Scientist: How does a nanobody grip a surface where positively charged side chains lie beside greasy ones, across helices and strands? The target is a GxxExxY protein from Bacteroidota.

Target sequence: MKTENKIQYLTYLDVRIYDQHLMLIEAKGYSEHERPGVPKLVPAHQIGHRSKERILELDFINQPVGDSKKEKVTFDIKIVIDLGKLPDNLMGVKVIAEENADIILI

Starting nanobody: DVQLVESGGGLVQPGGSLRLSCAYSGSIPSRYLMDWYRQAPGKERELVAGISRNSRTPADSTNYADSVKGRFTISRDSAKNTVYLQMNSLKPEDTAVYYCNALVVSPRDTQEYWGQGTQVTVSS

Folding the sequences together gives this model.
Amino acid sequence: MKTENKIQYLTYLDVRIYDQHLMLIEAKGYSEHERPGVPKLVPAHQIGHRSKERILELDFINQPVGDSKKEKVTFDIKIVIDLGKLPDNLMGVKVIAEENADIILI
Amino acid sequence: DVQLVESGGGLVQPGGSLRLSCAYSGSIPSRYLMDWYRQAPGKERELVAGISRNSRTPADSTNYADSVKGRFTISRDSAKNTVYLQMNSLKPEDTAVYYCNALVVSPRDTQEYWGQGTQVTVSS
Repeated sequence: MKTENKIQYLTYLDVRIYDQHLMLIEAKGYSEHERPGVPKLVPAHQIGHRSKERILELDFINQPVGDSKKEKVTFDIKIVIDLGKLPDNLMGVKVIAEENADIILI
Repeated sequence: DVQLVESGGGLVQPGGSLRLSCAYSGSIPSRYLMDWYRQAPGKERELVAGISRNSRTPADSTNYADSVKGRFTISRDSAKNTVYLQMNSLKPEDTAVYYCNALVVSPRDTQEYWGQGTQVTVSS
């Protein structure tokens, strides 16, 4: 089994540059059969692809809390990233769910 | 599949100008990033300039390597399926093979395509 619980569907993605140095990322999604938990955006593994210099790729995952029954769960996350900690040449953010992905070009 | 064909390279004296063209064909989704890279002999391939449609506005977003800012301009003519790199005030250190690159977004992956390259030589 995979080590992270990728959220099934991404339904909303927004990426904004604020004050010329902060990147705000908002993602919303849902899973039809999942345990409630804490949503996260984590660096995706890229295999031999130069896109990581141009596109920040993030996996949209759930870290379940407790041992609840699986149900339909919605997720909403907002994060802020210091642009100074990112590659200078970045021009987009891609968020990857289990069944779909979306990209915002900045 | 996307096919990229570069043209416009050649020999030019320092201070001269060239315009490179990257013509693309095939099925192009609406979300893509077009880049120019260059590789000089014995060096790693490096990003020169990029252009994309900004997702938040209808305007294009552009990005340049520090070494070419103010001298190079990337532009797009969507009617001709072509991206241009206008290179002015050329220097010997601009000598390289210039490659066109496309990053095309799909629901499941980002696909990358390269052209075959065009030689630019800046020599007195």

Colleague: Every binding effect here is a computed judgment of a predicted structure, not a measurement. Numbering runs sequentially along each chain, without an antibody scheme.

Scientist: What about the binder substitutions Leu33 to Ile in CDR1 and Asn101 to Thr in CDR3?

Colleague: They are predicted to strengthen binding, and this becomes the working design. The start has no reliable placement, whereas Ile33 now nestles against target Arg54, Ile55, Met91 and Leu105, a largely greasy patch. Thr101 makes no consistent contact, though neither substitution is isolated.

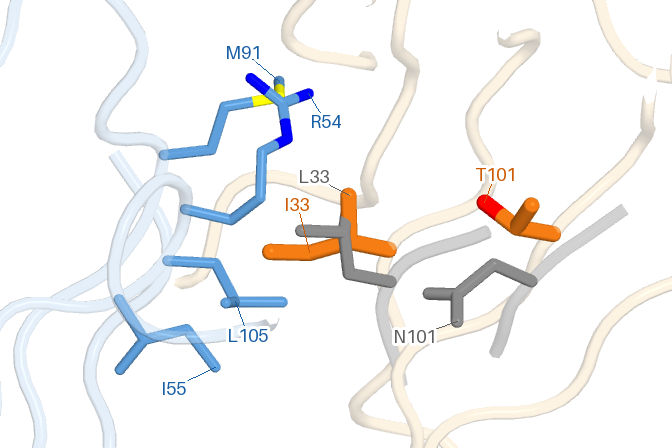
Leu33 to Ile and Asn101 to Thr near target Arg54, Ile55, Met91 and Leu105, with old side chains gray, new ones orange and target residues blue. Each close-up shows one of several predicted models, with close polar atoms joined by dashes; the text counts only contacts that most of the models share.

Scientist: Ser55 to Trp with Arg56 to Asn, in CDR2?

Colleague: That is predicted to be severely damaging, leaving no dependable pose. Ser55 hydrogen-bonds to the backbone of target Leu105, where Trp may be too bulky. Asn cannot keep Arg56's salt bridge to target Asp14.

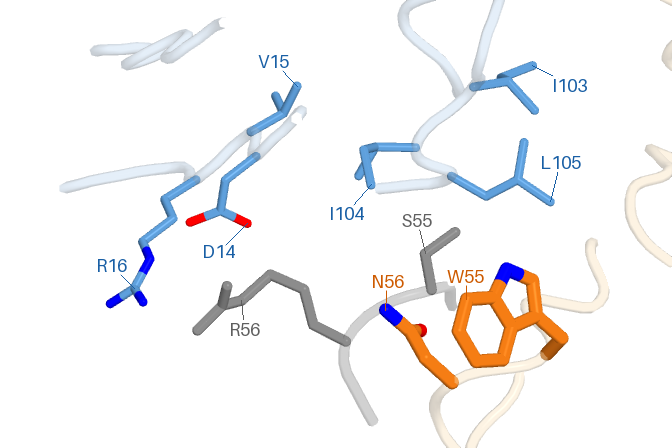
Ser55 to Trp and Arg56 to Asn, overlaid on the earlier pose near target Asp14 and Leu105.

Scientist: Ser55 to Ala, plus Leu103 to Asn in CDR3?

Colleague: Predicted binding weakens greatly, and placement becomes uncertain. Ala lacks serine's hydroxyl, while polar Asn may poorly replace Leu103's packing against target Ser51 and Arg54.

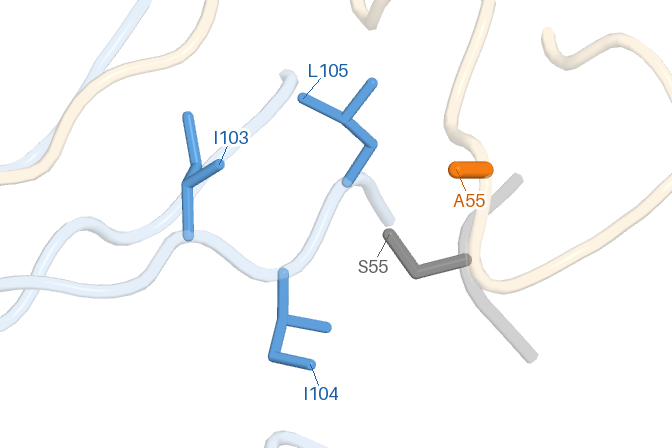
Ser55 to Ala, overlaid on the earlier pose near target Ile104 and Leu105.

Scientist: Tyr32 to Leu in CDR1 and Arg108 to Phe in CDR3?

Colleague: These are predicted to be damaging, with no settled pose. Tyr32 only grazes the target, but Arg108 hydrogen-bonds to the backbone of target Glu98 and Glu99, which a Phe side chain cannot do.

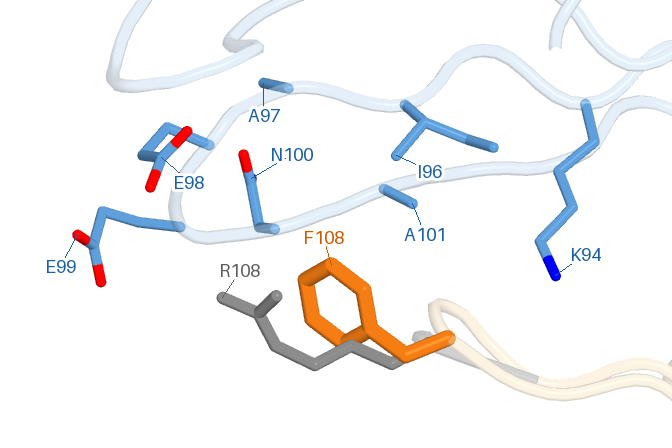
Arg108 to Phe near target Glu98 and Glu99.

Scientist: Ile33 to Gln, with Glu112 to Asp in CDR3?

Colleague: The pair is predicted to weaken binding sharply, and docking becomes unreliable. Glu112 hardly reaches the target, so I suspect the polar amide placed on Ile33's greasy patch.

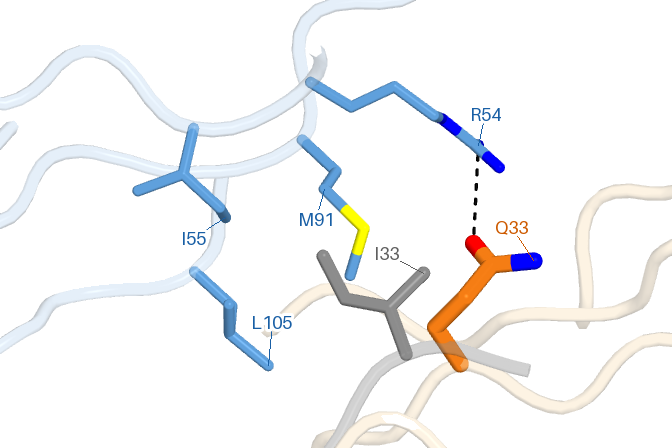
Ile33 to Gln near target Ile55 and Met91.

Scientist: Arg31 to Tyr in CDR1 and Ser106 to Gly in CDR3?

Colleague: This candidate is predicted to be damaging and lacks a credible pose. Tyr cannot form Arg31's salt bridge with target Asp102. Ser106 just brushes target Lys94, but Gly could loosen the loop.

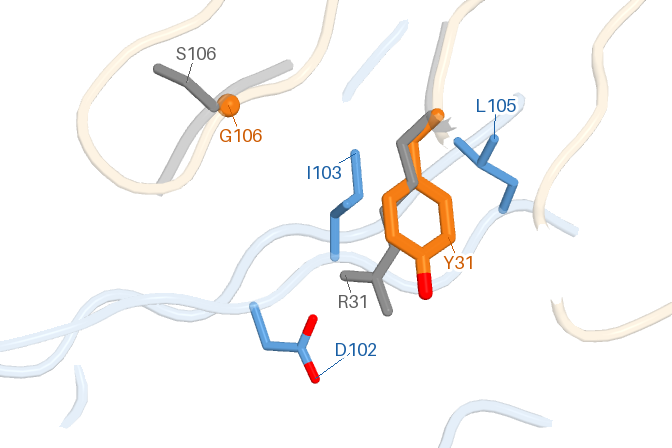
Arg31 to Tyr and Ser106 to Gly, overlaid on the earlier pose near target Asp102 and Ile103.

Scientist: Gly50 to Ala and Arg56 to Asn, both in CDR2?

Colleague: They are predicted to be very damaging, with no clear placement. The charge pairing with target Asp14 is again removed, although Ala50 might also crowd target Arg54 and Met91.

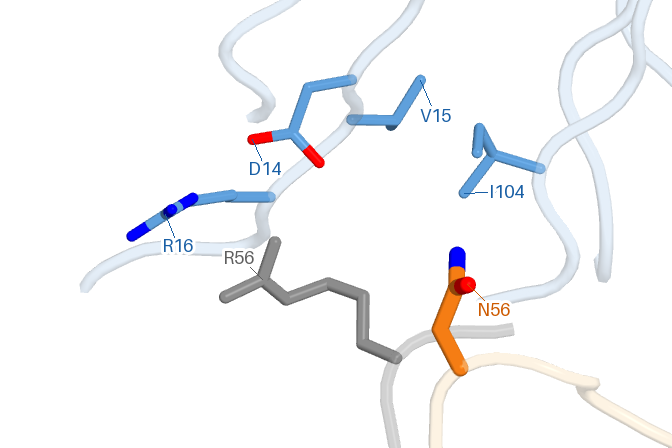
Arg56 to Asn, overlaid on the earlier pose near target Asp14 and Arg16.

Scientist: Ser52 to Gly in CDR2, with Leu103 to Asp?

Colleague: Binding is predicted to weaken. Gly52 stays marginal, while Asp103 and binder Asp35 form salt bridges with target Lys52. The pose shifts, however, and binder Arg31 and Ser55 lose hydrogen bonds to the target's backbone. The new charge pairs apparently fail to compensate.

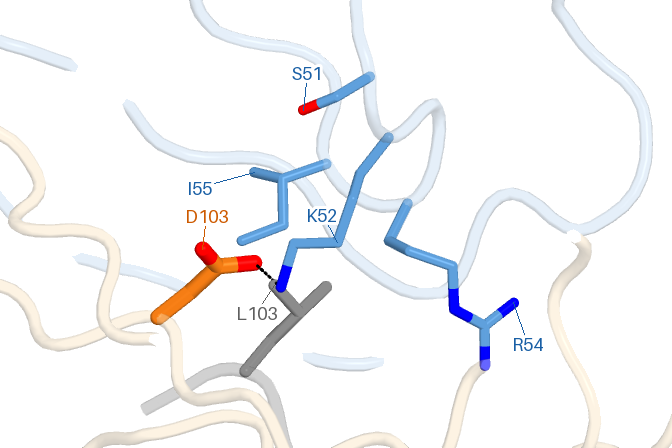
Leu103 to Asp near target Lys52 and Arg54.

Scientist: Val105 to Leu and Glu112 to Asp, in CDR3?

Colleague: Together they are predicted to be advantageous, and both enter the working design. The longer Leu reaches target Ile55 as well as Ile103. Asp112 lies against target His49 and Arg50, forming a salt bridge with the arginine, and binder Ser106 gains a backbone hydrogen bond to target Lys94.

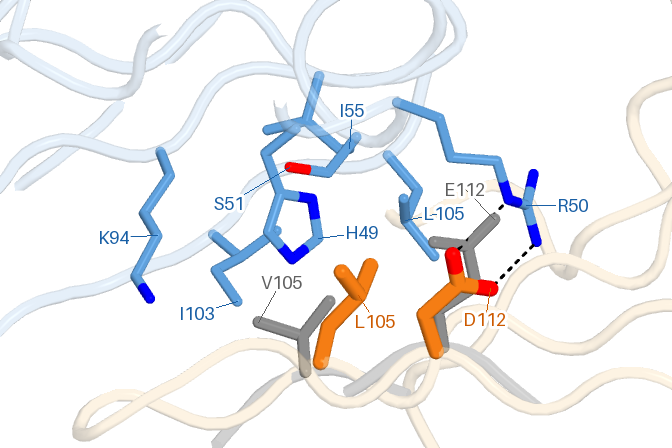
Val105 to Leu and Glu112 to Asp near target Arg50, Ile55 and Ile103.

Scientist: Ile33 to Val and Leu103 to Val?

Colleague: These are predicted to weaken binding drastically, leaving the pose unresolved. Both remain hydrophobic but shrink, perhaps falling short of target Met91 and Arg54. Greasiness alone seems insufficient.

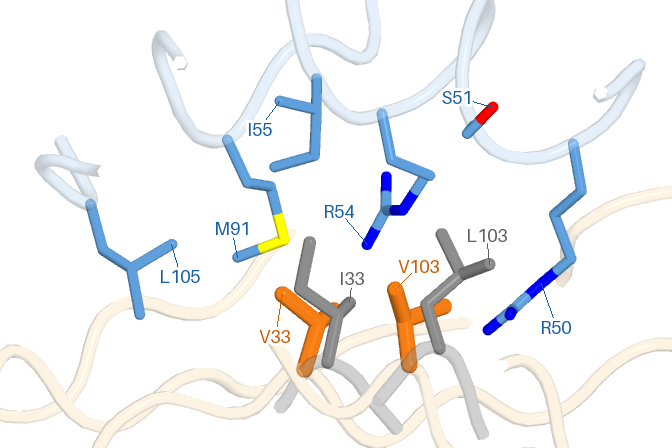
Ile33 to Val and Leu103 to Val near target Arg54, Ile55 and Met91.

Scientist: Ser55 to Trp and Asp112 to Trp?

Colleague: The combination is predicted to be highly damaging, without a trustworthy pose. It removes the salt bridge from Asp112 to target Arg50 and puts a large ring where Ser55 meets the target's backbone.

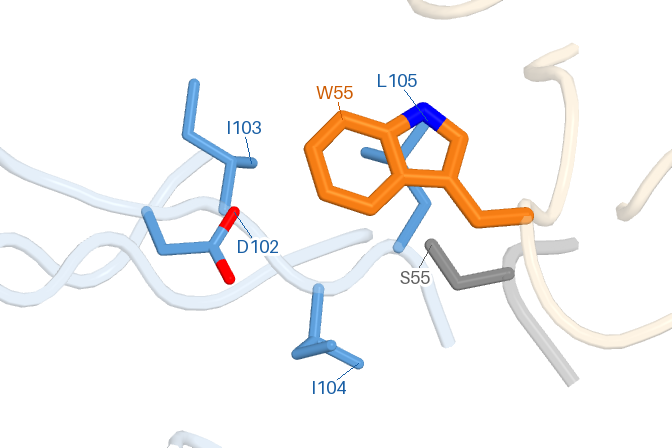
Ser55 to Trp, overlaid on the earlier pose near target Ile104 and Leu105.

Scientist: Ile33 to Thr and Asp35 to Asn, in CDR1?

Colleague: Predicted binding weakens steeply, and no placement is convincing. Thr brings a hydroxyl to the greasy patch, and neutral Asn gives up Asp35's salt bridges to target Arg50 and Arg54.

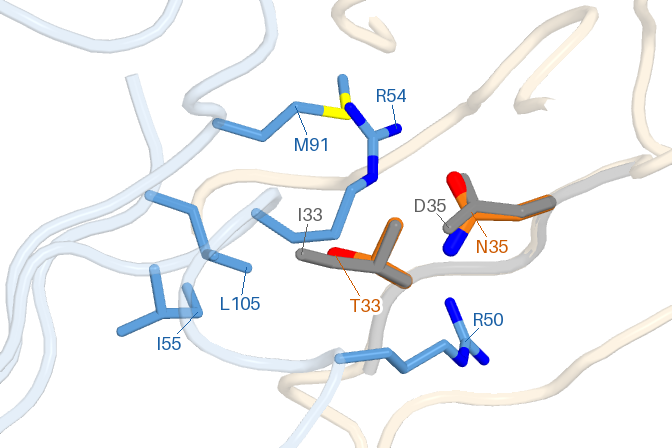
Ile33 to Thr and Asp35 to Asn, overlaid on the earlier pose near target Arg50, Arg54 and Ile55.

Scientist: Thr101 back to Asn, alone?

Colleague: That is predicted to be damaging. In the working design, Thr101 now hydrogen-bonds to target Arg50. Asn scarcely reaches it, and binder Leu103 and Asp112 stop packing there too, suggesting that Thr helps position the arginine.

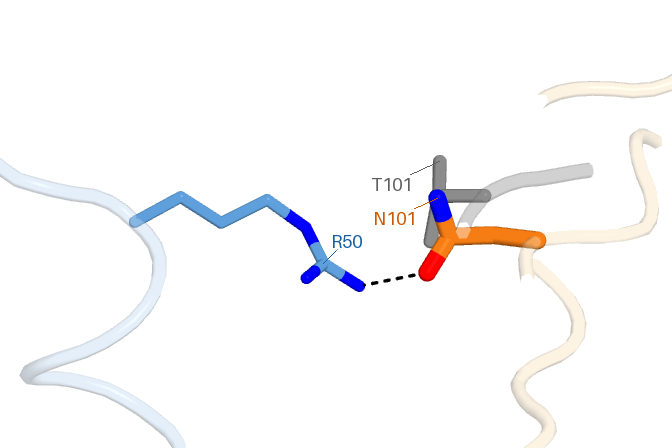
Thr101 to Asn near target Arg50.

Scientist: Arg31 to Lys with Ser55 to Asp?

Colleague: This pair is predicted to strengthen binding and is carried forward. Lys31 loses the salt bridge to target Asp102, but keeps a hydrogen bond to target Ile103's backbone and packs against target Leu105. Asp55 preserves serine's contacts, so a small polar residue seems suitable. Binder Asn54 gains contact with target Ile106, while binder Ile33 loses target Leu105 and binder Asn63 loses target Arg54 and Met91. These trades don't clearly explain the gain.

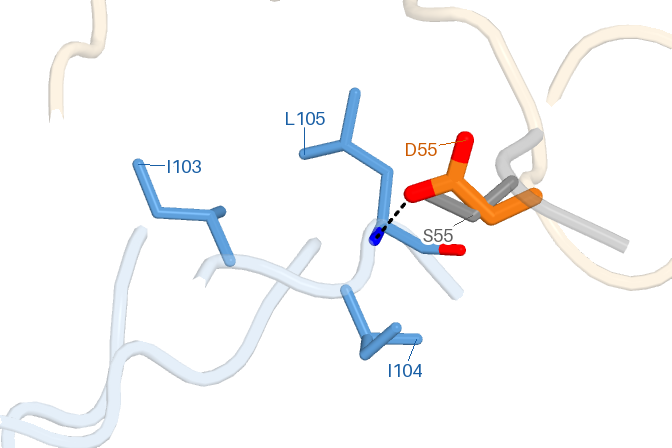
Ser55 to Asp near target Ile104 and Leu105.

Scientist: Arg53 to Val in CDR2 and Ala102 to Trp in CDR3?

Colleague: They are predicted to be strongly damaging. Both positions hardly meet the target before or after, yet Asp55 loses its backbone pairing with target Leu105 and its packing against target Ile104. The harm may be indirect, through loop shape.

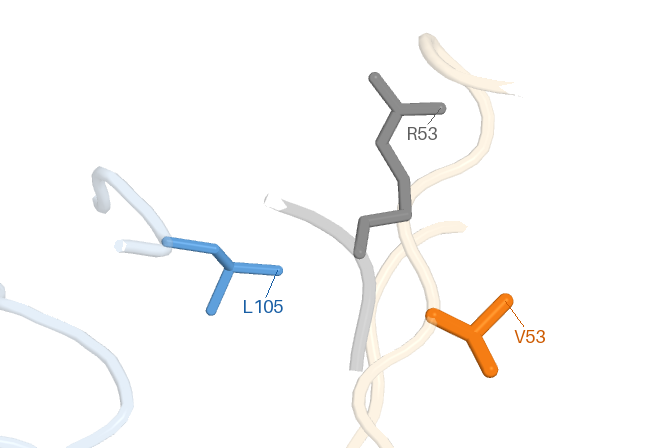
Arg53 to Val near target Leu105.

Scientist: Tyr32 to Val?

Colleague: It is predicted to be advantageous and joins the working design. Either residue only skims target Leu105, so contacts don't explain why.

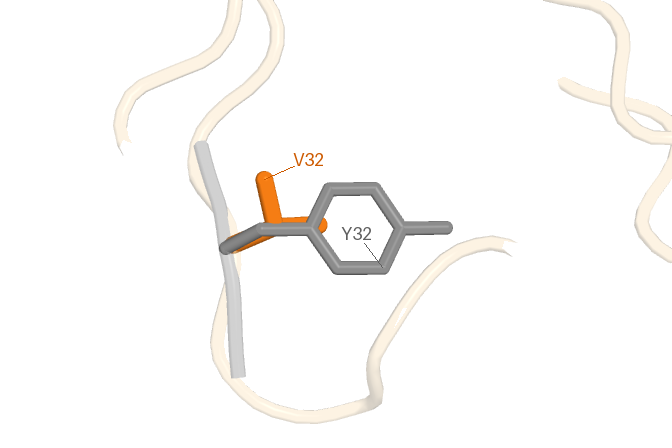
Tyr32 to Val, with no target residue close enough to draw.

Scientist: Ile33 to Trp and Asp112 to Gln?

Colleague: Binding is predicted to weaken greatly, with no reliable pose. Trp may overfill the space beside target Ile55 and Met91, and Gln lacks the charge that pairs with target Arg50.

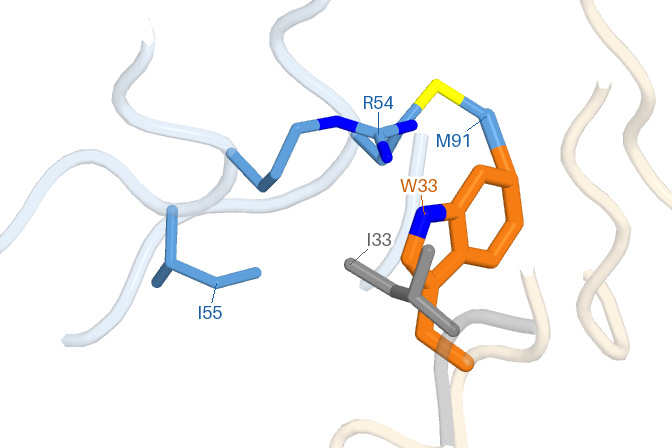
Ile33 to Trp near target Arg54, Ile55 and Met91.

Scientist: Leu103 to Phe and Pro107 to Lys, in CDR3?

Colleague: These are predicted to be damaging. Phe keeps leucine's partners, but Lys107 loses the backbone hydrogen bond to target Lys94, and binder Trp114 loses contact with target Arg50. Proline's rigidity may help shape the loop.

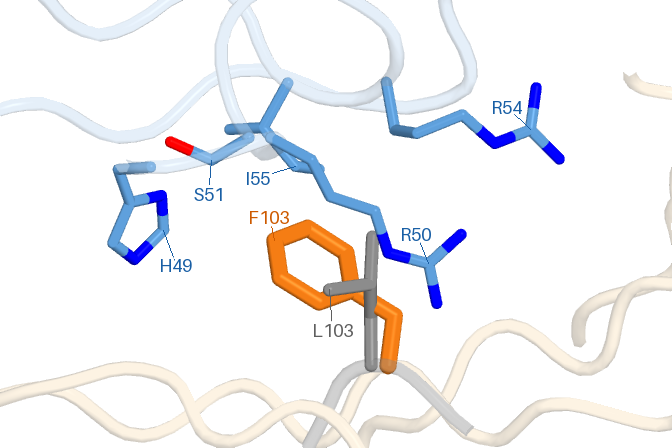
Leu103 to Phe near target Arg50, Ser51 and Arg54.

Scientist: Which design comes out best overall?

Colleague: The one carrying Lys31, Val32, Ile33, Asp55, Thr101, Leu105 and Asp112. It is predicted to bind far better than the start, with a confidently modelled interface.

Final nanobody: DVQLVESGGGLVQPGGSLRLSCAYSGSIPSKVIMDWYRQAPGKERELVAGISRNDRTPADSTNYADSVKGRFTISRDSAKNTVYLQMNSLKPEDTAVYYCTALVLSPRDTQDYWGQGTQVTVSS

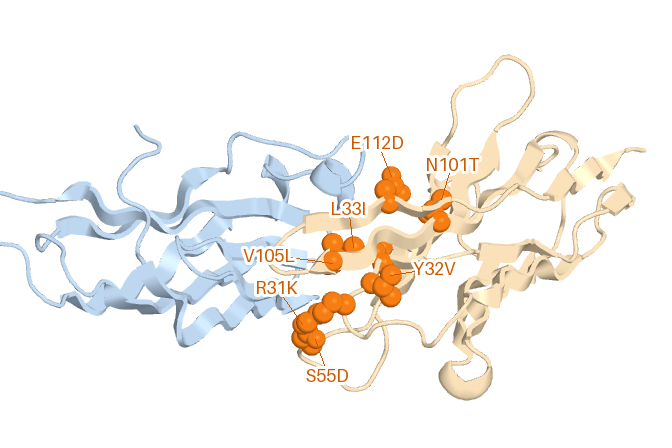
The final complex, with the target pale blue, the binder pale orange and side chains that differ from the start as orange spheres.

Scientist: So what does this target want from a binder?

Colleague: The predictions favor acids at binder positions 35 and 112 facing target Arg50, with Asp35 also pairing with Arg54, and Thr101 adding a hydrogen bond to Arg50. They favor aliphatic side chains of fitting size: binder Ile33 and Leu105 around target Ile55, and binder Leu103 against target Arg50, Ser51 and Arg54. Binder Lys31 and a small polar residue at 55 engage the backbone of target Ile103 and Leu105, binder Arg56 pairs with target Asp14, and binder Ser106 and Pro107 hold target Lys94.

They argue against neutralizing those acids, putting Trp at binder position 55, shrinking, enlarging or adding polarity at 33, and trading backbone hydrogen bonds for new salt bridges. Most substitutions come in pairs, so these individual preferences remain largely inferences.